User: How does this starting nanobody sit on its target, a CENP-V/GFA domain-containing protein from Rhodospirillales?

Target: MKLLRSRLKMTTKGKCLCGAIEVTSDEKPDQIIACYCESCQKACGGGASFNIIKTDEGARLSKGETKIYNDTADSGNSLERHFCGMCGSPIFSVTTAYPGLKIWKAGLFSDIDGLEVITNIWCDSAPSWSTINHSIPSHGKSRQ

Starting nanobody: EVQLVESGGGLVQAGGSLRLSCVASGIVKFDTLTAWYRQPPGNERDWVATIGINSPDYADSVKGRFTVSRDNAKNTLYLQMNSLEPEDTATYYCWDLYYLIWGQGTLVTVSS

Here is the predicted structure of the unmutated complex.
């Protein structure tokens, strides 16, 4: 009768398109933030980026090394955009706005079906063809 | 209107303890990733501790001394700080992932 550990930790993995970069997360991803800023549109090649936030200890590169594009976020914060040098997949970003956290790209992870977008940011920059669920917290820009 | 309000800061001697509280108002619920950060005087804001729906996580400098916890019935996030050191002097902020908002901060001063 010792199923008291209802909060099981499950290691999960992700990889870039070509497999040269792998991420290992100590716990499954649970929630997604959508960012509609123009920089995220360009960096991810779509209408938005979809992001899973982890502490530096909560997820880490387990294979390969990223390339870095040094950027300034639309908020004015410093931003490093990490990507795969072989296939171009965006991997994660780090920003001075949230020290100690990495902003991983949701598409890397193998077990993301059933997750939900919980917050939309930079909605004022979204292309007109975007379908944004406004029933969840939605911000014209980021909150700082 | 959604706000986070920290309290419990103050002046304490080295070796002492404090418990900080962060109360959410409006429709905010502490059931997603939330965190404590601190900003030492004249320095950048540093990560302290995180709690989500999973296990809490801590910066190395506070591991074993600080404990983050949450009371969902009171919609309150706590930071228990033990064995305080002068280097822990900072303004402490809570942060919520769901609304991407910061509290206004509470000052902790640890004297020798």

Expert: Its CDR3 lies against a largely nonpolar patch that includes target I33, I118, I121 and P137. CDR2 meets the more polar target E27, D30 and T55, while CDR1 touches target Q31 and I53. Framework residues Y37, W47 and W102 also make contact.

All structures and outcomes here are model predictions, so experiments might show something different. Numbering is sequential along each chain, without an antibody scheme, and residues are the binder's unless marked as the target's. Each variant is compared with the template, the best design so far.

User: Does T50→L + Y99→F improve binding, or is it a liability?

Expert: Neither; it's predicted to be neutral, so the template stays. L50 rests on target T55 as threonine does, and F99 keeps the contact with target P137. Neither hydroxyl appears essential.

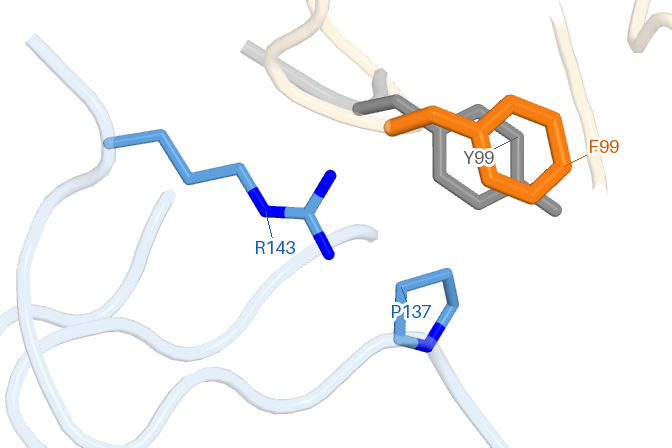
Y99→F beside target P137 and R143, with the old side chain gray, the new one orange and target residues blue. Only one of the repeated predictions is pictured each time, with dashes for its possible hydrogen bonds; a bond that most other predictions lack is treated as absent in the text.

User: Is N54→K + Y98→L tolerated without loss of affinity?

Expert: No, predicted affinity drops sharply. In the template, N54 hydrogen-bonds to target E27, while Y98 lies against target I118 and P137. The variant has no reliable pose, so the cause is unclear.

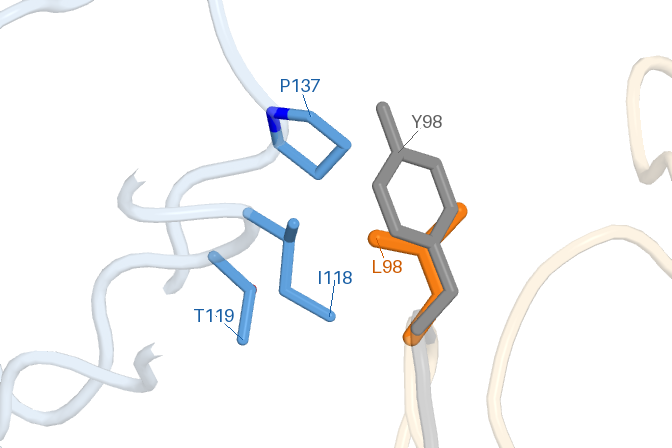
Y98→L near target I118, T119 and P137.

User: Could L100→M give the binder a tighter hold?

Expert: No, the modelled hold stays similar, and the change isn't kept. This CDR3 leucine touches target T119 and I121, whereas methionine retains only the latter. Either nonpolar chain seems to suit the site.

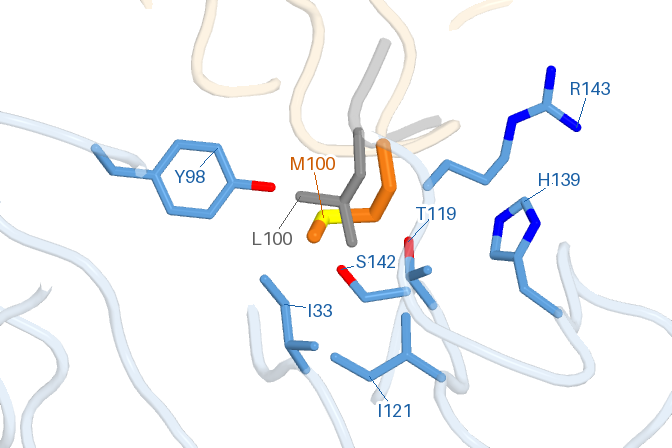
L100→M among target residues including T119, I121 and R143.

User: Tell me plainly whether W95→M + Y99→Q helps or harms binding.

Expert: It harms predicted binding. W95 in CDR3 spans target Y98 and L101, but methionine reaches only the tyrosine. Q99 merely grazes target P137, where the old ring rests. Reduced nonpolar packing at either position could explain the loss.

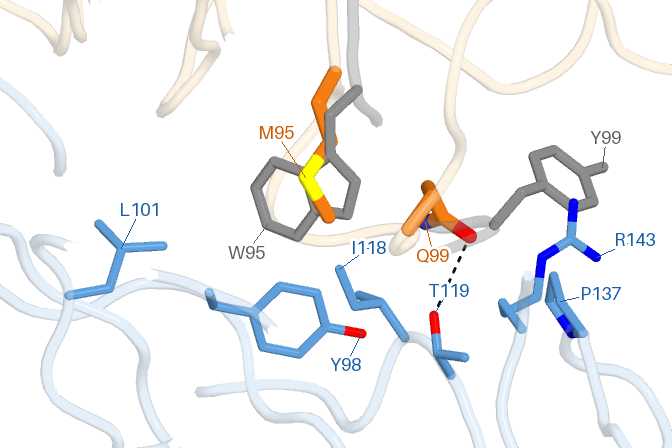
W95→M + Y99→Q near target Y98, L101 and P137.

User: Does N54→G + D57→S improve binding, or is it a liability?

Expert: It's a predicted liability. The smaller residues give up hydrogen bonds to target E27 and T55, respectively, and the S55 backbone also loses its bond to target E27. CDR2 probably ends up less well anchored.

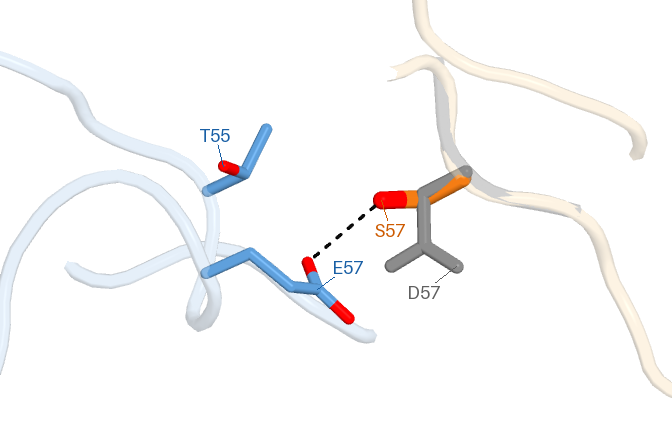
D57→S near target T55 and E57, with the old binder overlaid on the new pose.

User: Is I101→E tolerated without loss of affinity?

Expert: Yes, computed affinity is about unchanged, and the template stays. Glutamate keeps this CDR3 position's packing against target R143 and adds a salt bridge to it. The cost of pulling water away from the charges may offset the attraction.

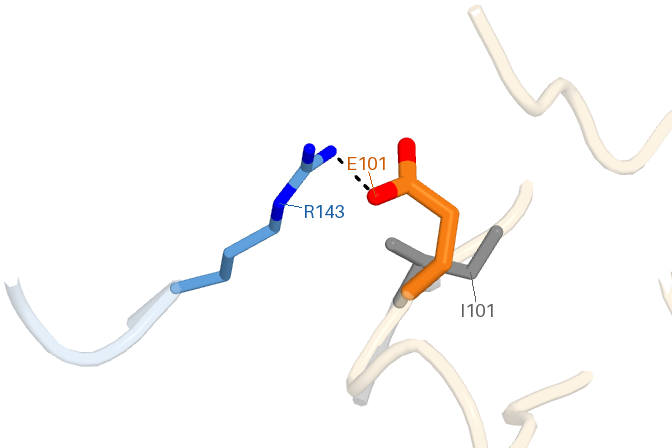
I101→E beside target R143.

User: Could S55→F + L100→S tighten the hold?

Expert: No, a far looser hold is expected, with no dependable pose. The template's S55 backbone bonds to target E27, and L100 meets target T119 and I121. Crowding in CDR2 or lost nonpolar contact in CDR3 might be responsible.

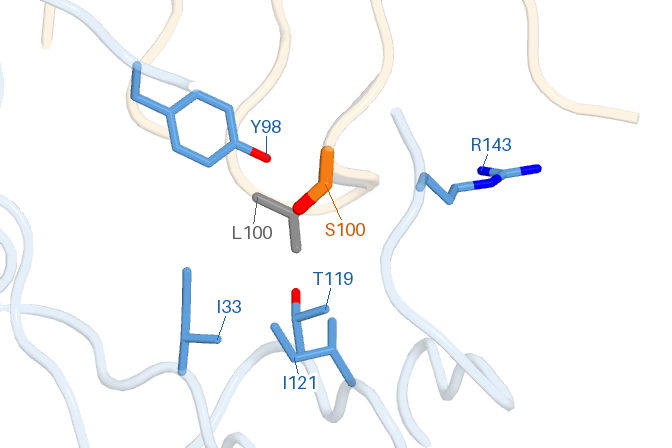
L100→S near target T119 and I121, with the variant overlaid on the template's pose.

User: Tell me whether L33→I + L100→I helps or harms.

Expert: It greatly harms predicted binding. L33 in CDR1 normally touches target I53, and L100 meets target T119 and I121, but this variant can't be placed reliably. Isoleucine branches closer to the backbone than leucine, so shape may matter at one or both sites.

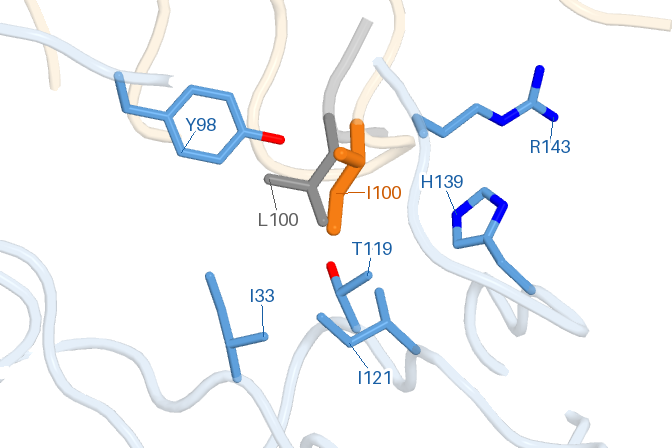
L100→I near target I33, T119 and I121.

User: Does D57→T + Y98→H improve binding, or is it a liability?

Expert: It's a serious liability in the prediction. The changes put at risk D57's hydrogen bond to target T55 and Y98's packing against target I118 and P137. Without a trustworthy pose, I can't say what fails.

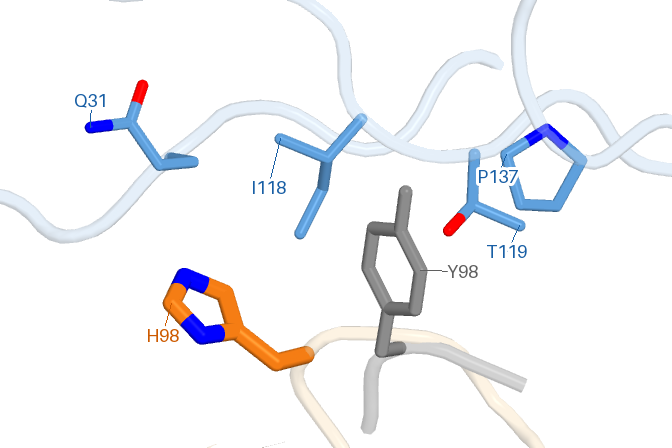
Y98→H near target Q31, I118, T119 and P137.

User: Is W95→H + Y98→N tolerated without loss of affinity?

Expert: No, modelled affinity falls. Position 95 loses target L101, and position 98 loses target P137 while keeping target I118 and its backbone bond to target T119. The binder shifts, and Y37 leaves target P99. The smaller, more polar side chains may fill this surface less well.

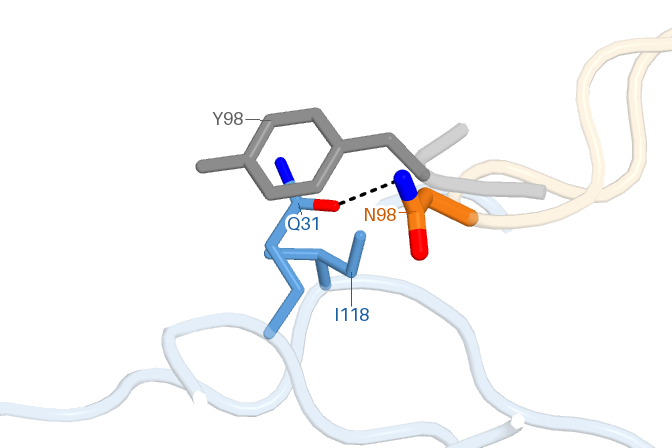
Y98→N near target Q31 and I118, with the old binder overlaid on the new pose.

User: Could T50→R give a tighter hold?

Expert: No, the predicted hold is far looser, and no convincing pose emerges. T50 in CDR2 sits against target T55. Since leucine is accommodated there in an earlier pair, arginine's length or charge is the likely problem.

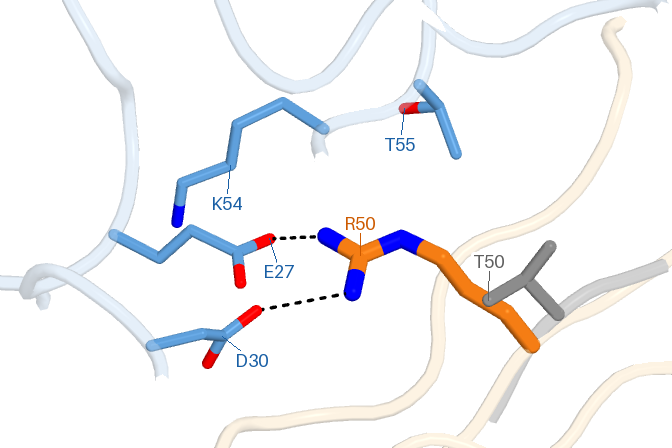
T50→R near target E27, D30, K54 and T55.

User: Plainly, does I53→P help or harm?

Expert: It helps predicted binding, and this variant becomes the template. Proline keeps isoleucine's contact with target D30 and adds target Q31, which also gains a hydrogen bond from the binder's D31 backbone. W102 now reaches target Q144. Proline's rigid ring may steady CDR2 in a suitable shape.

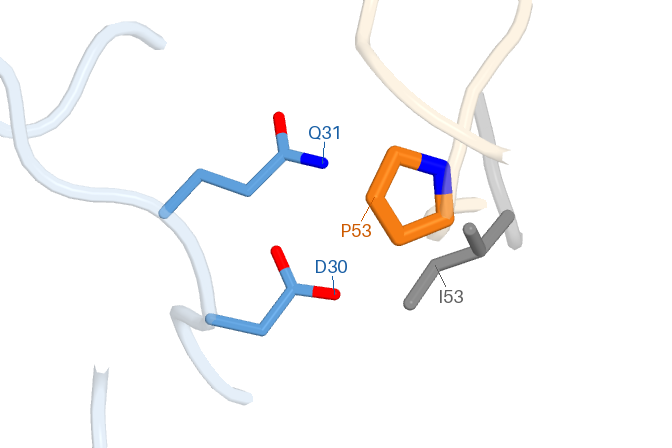
I53→P beside target D30 and Q31.

User: Does P53→D + Y99→F improve binding, or is it a liability?

Expert: It's a major predicted liability, leaving the pose uncertain. Aspartate replaces the proline lying against target D30 and Q31, so charge repulsion is plausible. F99 keeps target P137 in an earlier neutral pair, making it less suspect, though neither change is tested alone.

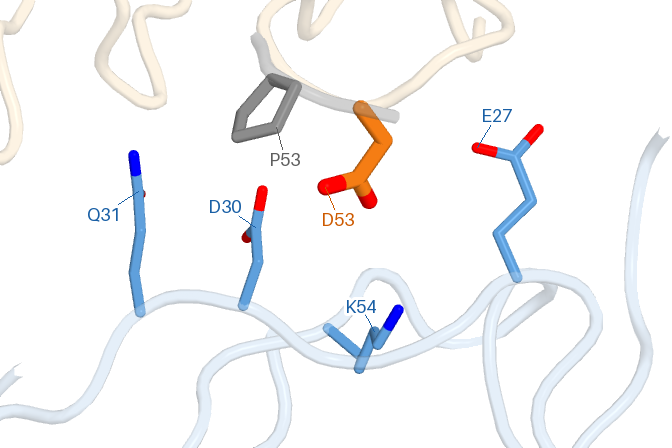
P53→D near target E27, D30 and Q31, with the variant overlaid on the template's pose.

User: Is W95→P + L97→T tolerated without loss of affinity?

Expert: No, computed affinity falls steeply, with no credible pose. In the template, W95 covers target Y98 and L101, and L97 meets target I33 and I118. Both changes remove nonpolar bulk, and proline may also distort the base of CDR3.

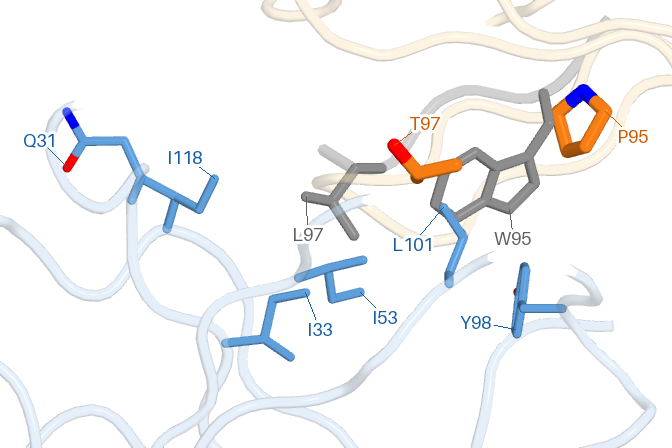
W95→P + L97→T near target I33, Y98, L101 and I118.

User: Could L33→I + Y99→G strengthen the hold?

Expert: No, a much looser hold is predicted. Position 33 all but loses target I53, glycine has no ring to lay on target P137, and P53 slips off target Q31. Thinner packing in either changed loop could account for it.

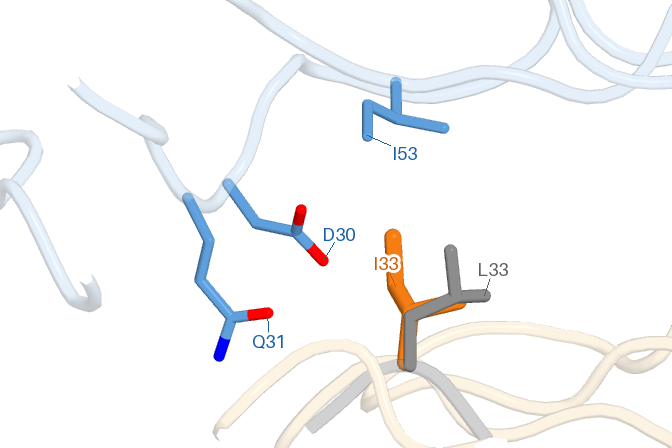
L33→I near target D30, Q31 and I53.

User: Tell me plainly whether T32→S + Y98→K helps or harms.

Expert: It helps modelled binding, and both changes join the template. S32 in CDR1 only brushes target Q31, which threonine packs against. K98 preserves tyrosine's contacts with target I118 and P137, presumably through its long carbon chain, and the backbone bond to target T119. Target E57 loses both an unfavorable neighbor, D57, and a salt bridge with K63. These contacts don't clearly explain the gain.

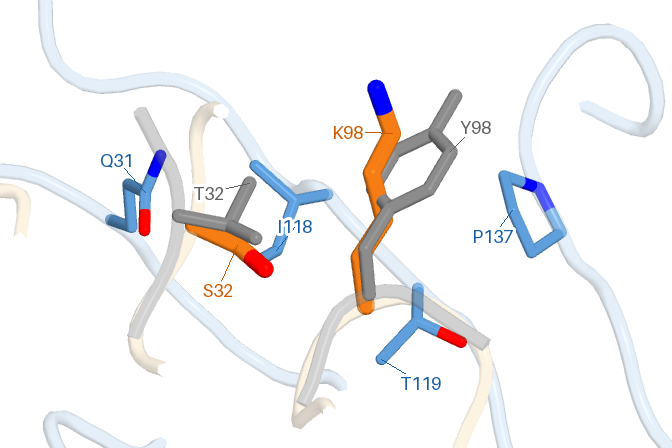
T32→S + Y98→K near target Q31, I118, T119 and P137.

User: Does L33→M + L100→M improve binding, or is it a liability?

Expert: It improves predicted binding, and both changes are kept. M33 retains target I53 and adds target L101, while M100 retains target I121 and adds target R143. D57 and K63 again sit near target E57. Methionine's flexible reach may fill the interface better. L100→M alone is neutral on the starting template, hinting that M33 or the combination matters.

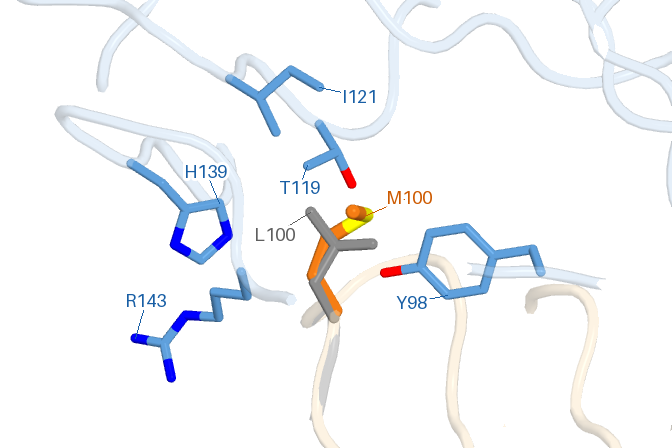
L100→M near target T119, I121 and R143.

User: Which design is best overall?

Expert: The one carrying T32→S + L33→M + I53→P + Y98→K + L100→M. It is predicted to bind far better than the start, with a confidently modelled interface.

Its sequence: EVQLVESGGGLVQAGGSLRLSCVASGIVKFDSMTAWYRQPPGNERDWVATIGPNSPDYADSVKGRFTVSRDNAKNTLYLQMNSLEPEDTATYYCWDLKYMIWGQGTLVTVSS

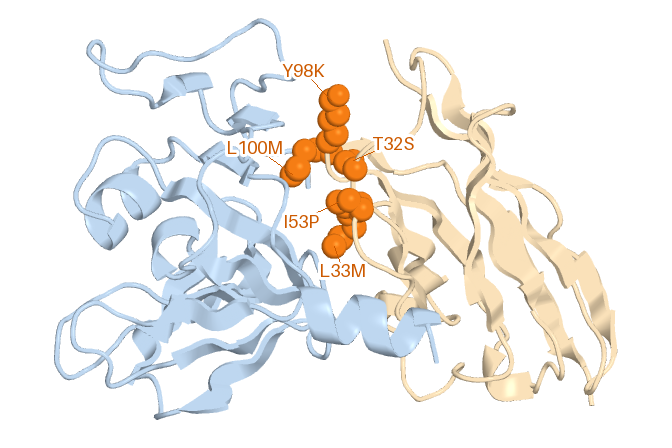
The whole final complex, with the target pale blue, the binder pale orange and side chains that differ from the start as orange spheres.

User: What does this target want from a binder?

Expert: The predictions favor broad nonpolar packing: W95 against target Y98 and L101, L97 against target I33 and I53, and an aromatic ring at 99 against target P137. They favor flexible methionines at 33 and 100 together. Position 98 needn't be aromatic, since lysine, introduced alongside S32, keeps its packing and backbone bond.

On the polar side, they favor proline at 53 against target D30 and Q31, a modest uncharged residue at 50, and hydrogen-bonding residues at 54, 55 and 57 facing target E27, K54 and T55. Framework aromatics Y37, W47 and W102 add contact, though no variant tests them.

They argue against arginine at 50 and show no benefit from a salt bridge at 101. More tentatively, because the changes come in pairs, they suggest avoiding isoleucine at 33, aspartate at 53, phenylalanine at 55, leucine, histidine or asparagine at 98, serine or isoleucine at 100, and loss of the large rings at 95 and 99.